Client: The target is SpoVG, a DNA-binding cell septation regulator from Eubacteriales: MQITRVKVRLIPDKPRLKGLSSITLDGDLTINDIKIIQSDGRFFAEFPKHQFAKKNHLEYIVPLNPKTRHMIEGAILQEYWRAITKERDAAIHAG

The starting binder is a nanobody: DVQLQASGGGSVQAGGSLRLSCVASQNIFSKYPSGWYRQVPGSQRERVALIIGEYLYYAGSVEGRFTISRDNAKNSIYLQMNNLKPEDSAVYYCRAVGDRDYWGQGTQVTVSS

Structure prediction before any mutation:
Amino acid sequence: MQITRVKVRLIPDKPRLKGLSSITLDGDLTINDIKIIQSDGRFFAEFPKHQFAKKNHLEYIVPLNPKTRHMIEGAILQEYWRAITKERDAAIHAG
Amino acid sequence: DVQLQASGGGSVQAGGSLRLSCVASQNIFSKYPSGWYRQVPGSQRERVALIIGEYLYYAGSVEGRFTISRDNAKNSIYLQMNNLKPEDSAVYYCRAVGDRDYWGQGTQVTVSS
């Protein structure tokens, strides 16, 4: 299983939600609305969850092993940091 | 608070080499995009080289001549500059792109013809 596309949309002015992402697997399946969260000095990916229950910490899509979760999260965070760097470089030149 | 200390600048003849170092007071280079920028007086600060995760990026004017690297055990990044040209003369700044921008104080590189 390989990630063939990563997209990130930056979300400004929020303390925890830093972006929304999507990934495409093997060119065949796209997972949308993966959140990029900053909490307690850490950045991580949060997969879409059930919307109807507070006890619902279960994700609709669950990586079945730690290696798969880290691979997906790593790819998303890589693109997030690339987008952030591009945005901040533009601000240096615009100002 | 995180502080970045740049060093390794100096004067060298064209064709020569220098190695810049930047040490951080905390472990930030393993977490955040990091790299080197340079500035000539009267111009904007420009990107020279970046590490983002496992990927390296270079300005076209330095590609093939400069090499960025990271040593996480030493909380440091480096810029190996080979085949230096007078147009490489500038103040070089290290940077980390974290919760906010962290900048080193700069180190002067002067290349004489």

Where do they meet?

Consultant: Mainly along the target's helical stretch from His70 onward, which lies near its strand residues Gln38 and Phe43. The binder starts with Tyr32, Pro33 and Ile52 against target Trp81, and with salt bridges to target Arg88 and Asp89. Numbering runs sequentially along each chain, without an antibody scheme. Every structure and binding change here is computed, not measured in a lab.

Client: With Gly53Arg in the binder's CDR2, is the prediction a stronger or weaker binder?

Consultant: Weaker. Glycine only grazes target Gln78, and with arginine no reliable pose emerges. A long, charged side chain may be hard to accommodate here, but there are no contacts to confirm that.

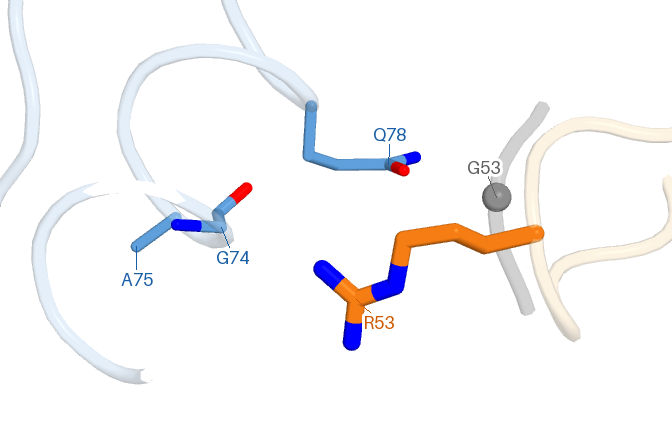
Gly53Arg, laid onto the earlier pose near target Gly74, Ala75 and Gln78, with the old side chain gray, the new one orange and target residues blue. These views use one predicted model apiece and draw its polar contacts as dashes; the text counts only contacts that most of the models share.

Client: Would Gly98Arg, in CDR3, strengthen the grip?

Consultant: No, predicted binding stays roughly where it was. Both residues hydrogen-bond to target Arg88 through the backbone, which needs no particular side chain. Other contacts shuffle without net benefit: binder Tyr32 gains target Phe43, for instance, while binder Ile52 loses target Gln78.

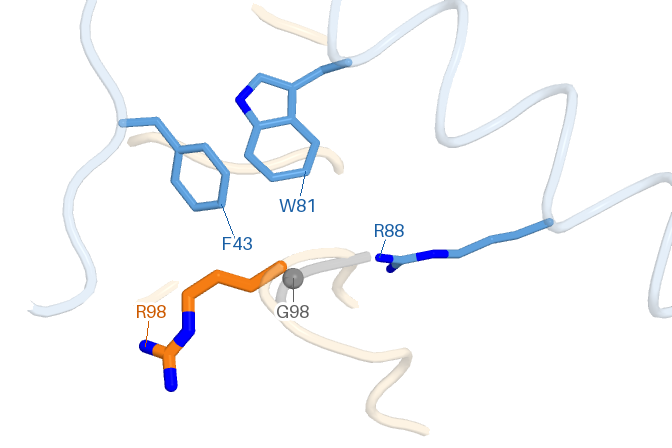
Gly98Arg with target Phe43, Trp81 and Arg88.

Client: Tighter or looser binding after Leu50Val, in CDR2?

Consultant: Far tighter, by prediction, and this becomes the working design. Leucine hardly reaches target Thr85, whereas valine packs against target Trp81 in a shifted pose. Binder Pro33 gains target Phe43 and Ile84, and the backbone of binder Lys31 bonds to target Gln38. In exchange, binder Tyr32 leaves target Trp81 and binder Tyr37 leaves target Asp89. The shorter side chain plausibly lets the binder settle around the tryptophan's hydrophobic ring.

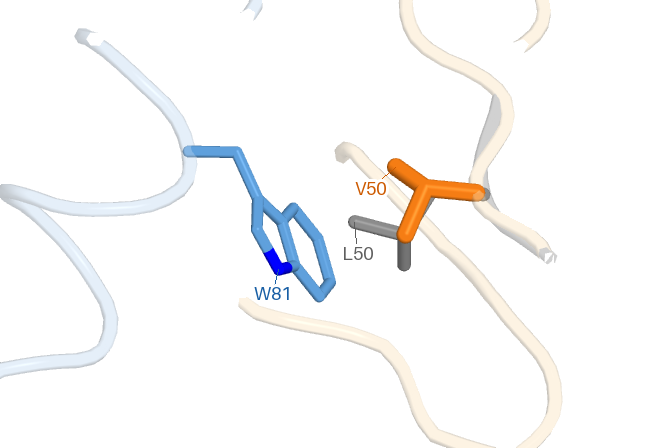
Leu50Val beside target Trp81, with the old binder laid onto the new pose.

Client: Is complex formation favoured or disfavoured by Tyr55Ser, also in CDR2?

Consultant: Strongly disfavoured in the prediction. The tyrosine lies across target His70, Glu73, Gly74 and Leu77 and hydrogen-bonds to Glu73. Serine only brushes Glu73 and Leu77, and neighbouring binder Tyr57 loses its bond to the backbone of target Gln78. A small hydroxyl side chain apparently cannot replace a ring lying along the helix.

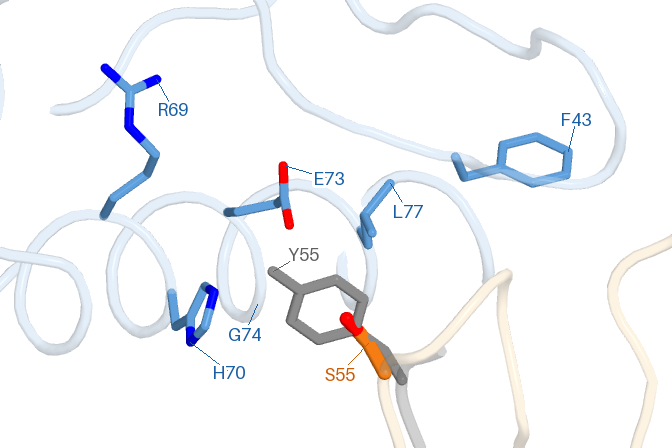
Tyr55Ser with target His70, Glu73, Gly74 and Leu77.

Client: Is the Tyr57Leu variant worse at binding than the working design?

Consultant: Yes, it is predicted to be worse. This CDR2 tyrosine rests on target Gly74, Leu77 and Gln78 and hydrogen-bonds to the backbone of Gly74 and Gln78. Leucine keeps only the packing on Gln78. Ring and hydroxyl go together, so either loss could be responsible.

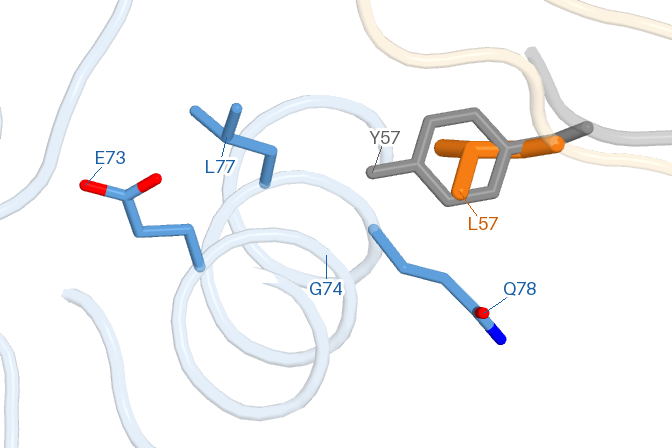
Tyr57Leu with target Glu73, Gly74, Leu77 and Gln78.

Client: Would you call the result of Tyr55Phe a stronger or weaker binder?

Consultant: Neither; the prediction is comparable to before. Phenylalanine gives up the hydrogen bond to target Glu73 but covers the same patch from His70 to Leu77. That suggests the ring does the work and the hydroxyl is dispensable. The working design keeps tyrosine.

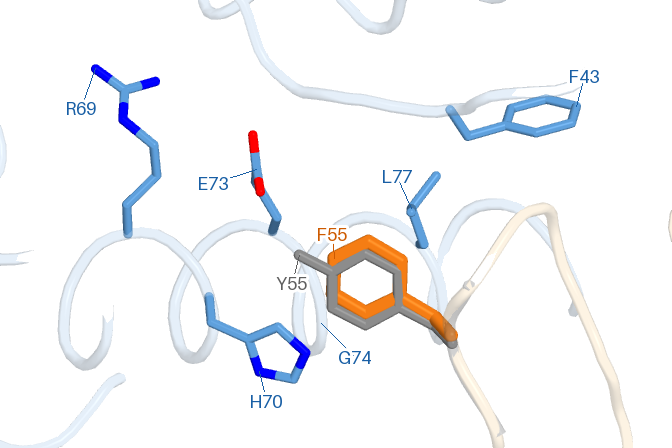
Tyr55Phe with target His70, Glu73, Gly74 and Leu77.

Client: Would Val97Phe, in CDR3, strengthen the hold on the target?

Consultant: No, it greatly weakens the predicted grip. Valine nestles against target Trp81 and Ile84, while the phenylalanine design has no dependable pose. Both side chains are hydrophobic, so the likely trouble is fitting a large ring into a space that suits valine.

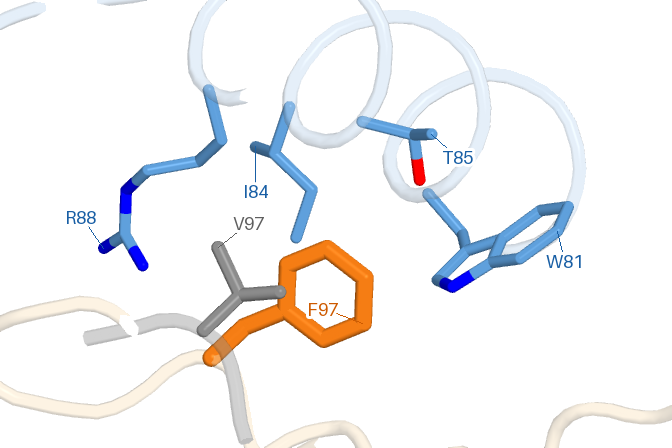
Val97Phe with target Trp81, Ile84, Thr85 and Arg88.

Client: Tighter or looser after Tyr55Val?

Consultant: Much looser, as modelled. Valine still meets target Leu77 but loses His70, Glu73 and Gly74. Binder Arg47 picks up target Trp81, which does not compensate. Being hydrophobic seems insufficient at position 55 without the breadth of a ring.

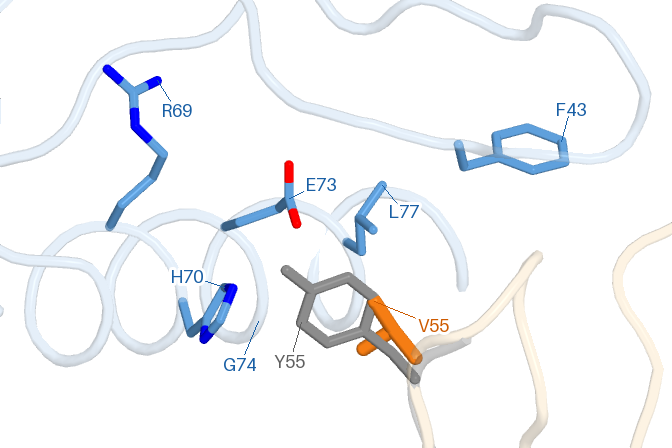
Tyr55Val with target His70, Glu73, Gly74 and Leu77.

Client: Does Tyr55Thr favour or disfavour the complex?

Consultant: It is predicted to disfavour it heavily. Threonine, shaped like valine, packs only against target Leu77, and its hydroxyl does not recover the bond to target Glu73. Binder Tyr57 also loses its bond to the backbone of target Gln78, so the ring at 55 may help seat its neighbour.

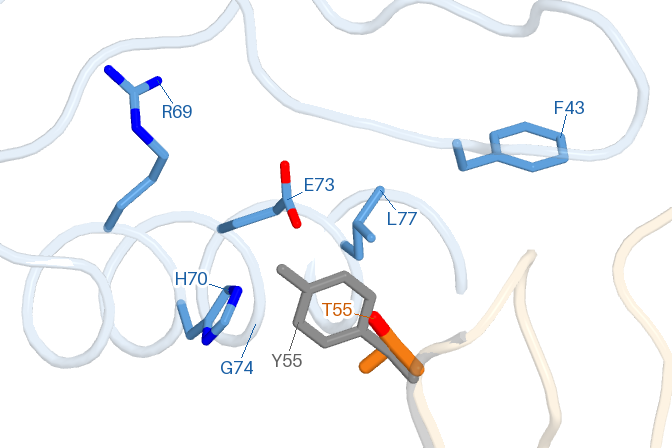
Tyr55Thr with target His70, Glu73, Gly74 and Leu77.

Client: Does Ser34Phe, in CDR1, bind worse than the working design?

Consultant: Yes, the prediction is worse. Serine sits at the fringe of target Trp81, and phenylalanine makes no closer contact. Meanwhile binder Pro33 loses target Ile84 and binder Gln44 loses target His93. The added bulk seems to disturb other packing without supplying its own.

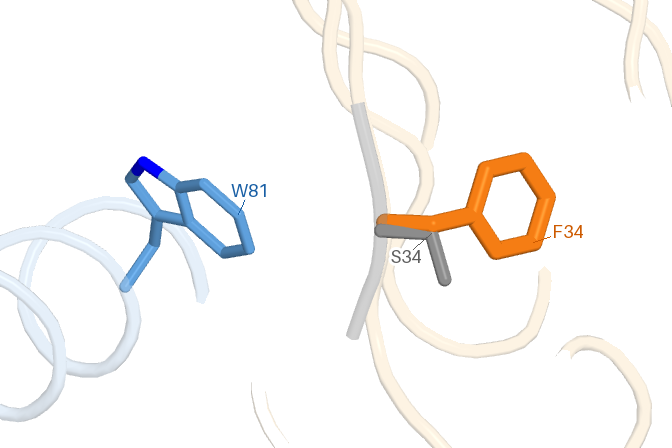
Ser34Phe beside target Trp81.

Client: Does Arg95Tyr, in CDR3, make a stronger or weaker binder?

Consultant: A far weaker one, by prediction. Arginine packs against target Trp81 and Thr85 and forms a salt bridge with Asp89, whereas tyrosine only skims Thr85 and Arg88. Binder Tyr37 also loses its hydrogen bond to target Trp81, and binder Ile52 loses target Leu77. Binder Arg47 takes up contacts with target Trp81, Thr85 and Asp89 without rescuing the design, so arginine's flexible shape at 95 may matter as well as its charge.

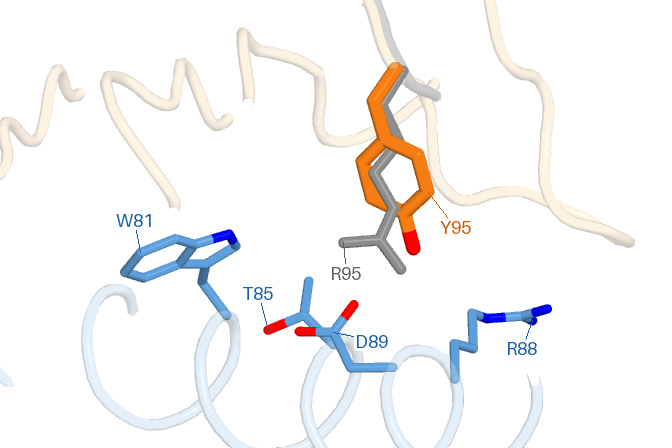
Arg95Tyr with target Trp81, Thr85, Arg88 and Asp89.

Client: Would Gly98Phe strengthen the grip?

Consultant: No, it weakens the modelled grip. The backbone bond to target Arg88 disappears, and the ring finds no lasting partner. Arginine keeps that bond in the starting design, so glycine is not always required. A rigid ring may displace the loop, though the two edits are made in different poses.

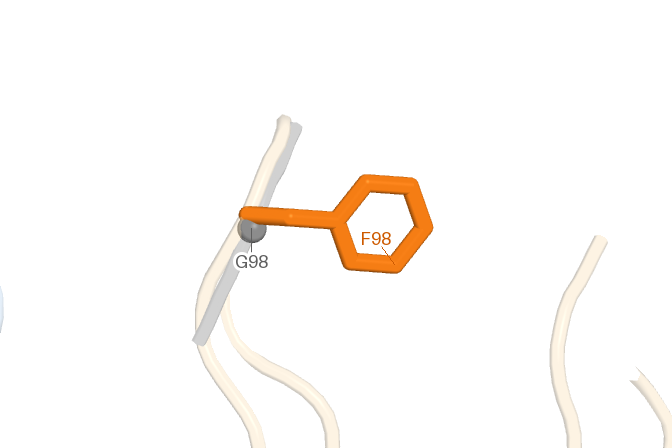
Gly98Phe, with no target residue close enough to be drawn.

Client: Tighter or looser after Ser30Tyr, in CDR1?

Consultant: Tighter in the prediction, so it joins Leu50Val in the working design. Serine and tyrosine both merely graze target Gly41. The only new feature is binder Arg47 coming close to target Arg82, a pairing of like charges that would normally repel. The contacts do not explain this gain.

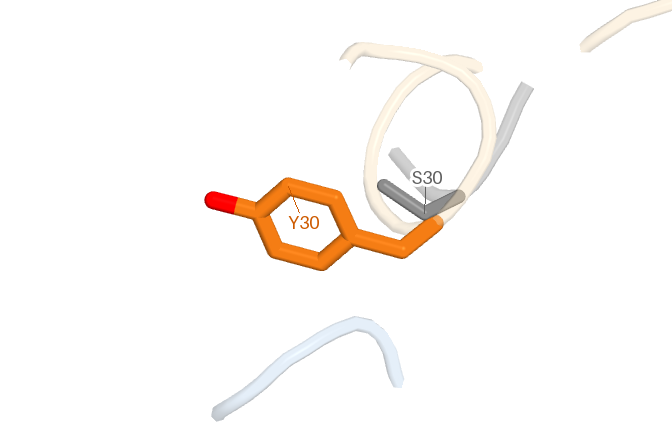
Ser30Tyr, with no target residue close enough to be drawn.

Client: Is complex formation favoured or disfavoured by Val50Phe?

Consultant: Strongly disfavoured, as computed. Phenylalanine still packs against target Trp81, but binder Arg95 loses its own contact with that residue. Leucine and phenylalanine both fare far worse than valine here, which suggests that a compact side chain leaves room for others to gather around the tryptophan.

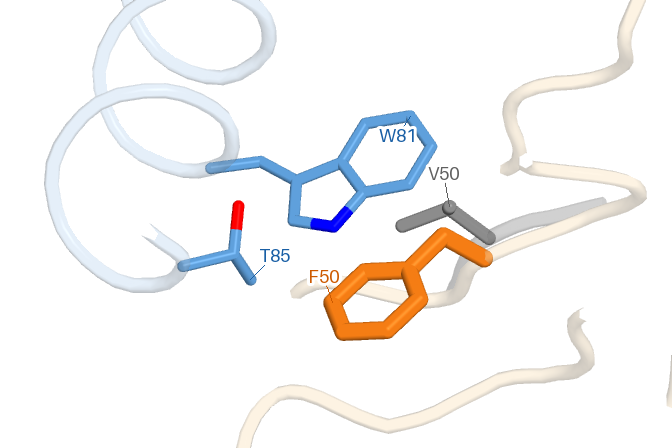
Val50Phe with target Trp81 and Thr85.

Client: Is the Tyr30His variant worse at binding than the working design?

Consultant: No, it is predicted to be equivalent, and tyrosine stays. Histidine likewise makes only glancing contact with target Gly41. Binder Arg47 gains a salt bridge to target Glu87, with no evident benefit. Either ring seems acceptable here, for reasons the contacts leave open.

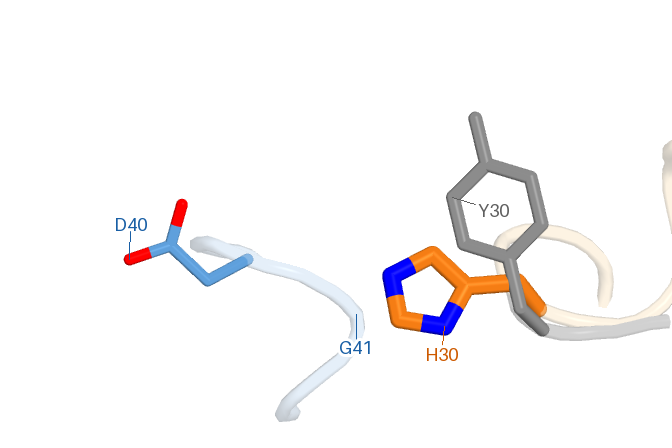
Tyr30His near target Asp40 and Gly41.

Client: Would Gly53Met give a stronger or weaker binder?

Consultant: Far weaker, in the prediction. Glycine now sits just off target Gly41 and Phe43. Methionine packs against target Leu77, Gln78 and Trp81, but the pose shifts. Binder Lys31 loses target Gln38 and binder Pro33 loses target Phe43 and Ile84, while the starting contacts of binder Tyr32 and Tyr37 return. This reverses much of the rearrangement that comes with Leu50Val. Together with the arginine result, it suggests that long side chains at 53 interfere with how the binder sits.

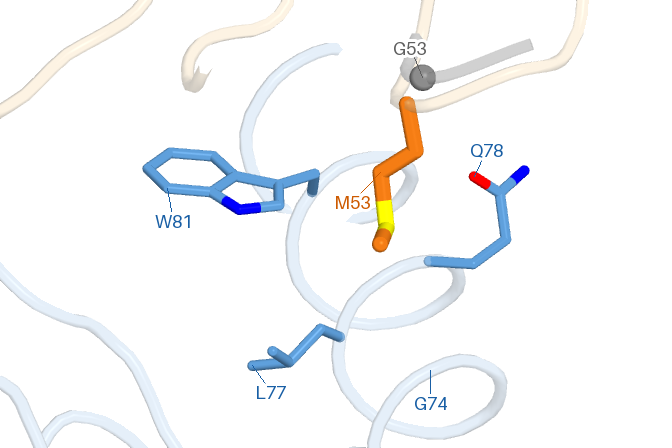
Gly53Met with target Gly74, Leu77, Gln78 and Trp81, the old binder laid onto the new pose.

Client: Would Tyr55Val strengthen the grip with Tyr30 in place?

Consultant: No, it again greatly weakens predicted binding. In this design Tyr55 hydrogen-bonds to target His70 and Glu73 as well as covering the helix, and valine retains only target Leu77. The preference for a ring appears to hold with either serine or tyrosine at position 30.

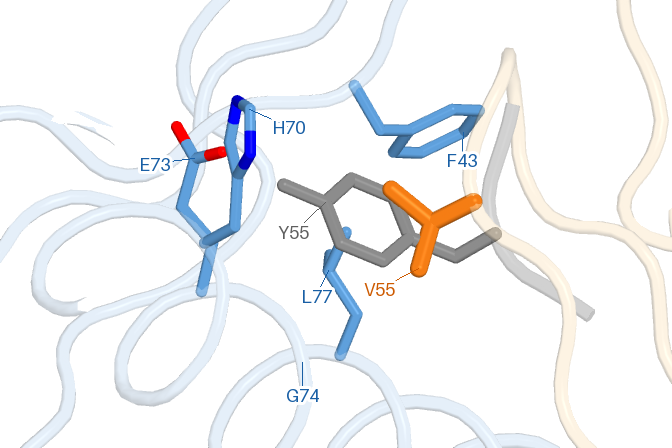
Tyr55Val in the Tyr30 design, with target His70, Glu73, Gly74 and Leu77.

Client: Which design comes out best overall?

Consultant: The one carrying Leu50Val and Ser30Tyr. It is predicted to bind far better than the start, with moderate confidence in its modelled interface. Its sequence is: DVQLQASGGGSVQAGGSLRLSCVASQNIFYKYPSGWYRQVPGSQRERVAVIIGEYLYYAGSVEGRFTISRDNAKNSIYLQMNNLKPEDSAVYYCRAVGDRDYWGQGTQVTVSS

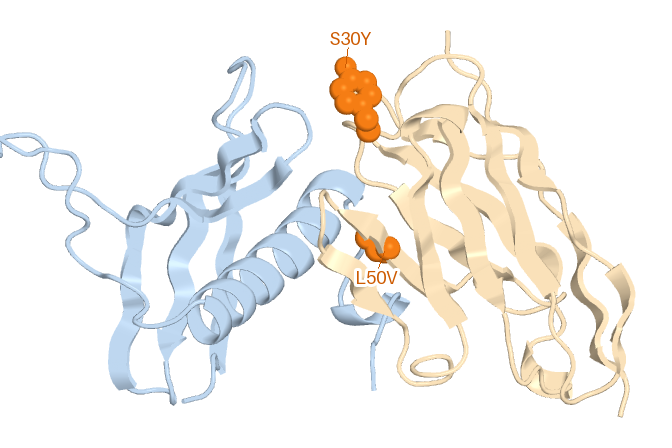
The whole final complex, with the target pale blue, the binder pale orange and the side chains that differ from the start as orange spheres.

Client: So what does this target want from a binder?

Consultant: The predictions favour a close hydrophobic fit around target Trp81, made by binder Pro33, Tyr37, Val50, Ile52, Arg95 and Val97. They prefer compact valine at 50 and 97, and arginine over tyrosine at 95. Binder Pro33 and Ile52 also reach target Phe43, and the backbone of binder Lys31 bonds to target Gln38, though none of these three positions is varied.

Along the target helix from His70 to Gln78, they favour broad rings: tyrosine or phenylalanine at binder position 55, and tyrosine over leucine at 57. At the edge, tyrosine or histidine does well at 30, without a clear structural reason.

They argue against small side chains at 55, long ones in place of Gly53, and phenylalanine at 34, 50, 97 or 98. A new contact can cost the binder a better pose, so judge each edit by what happens across the whole interface.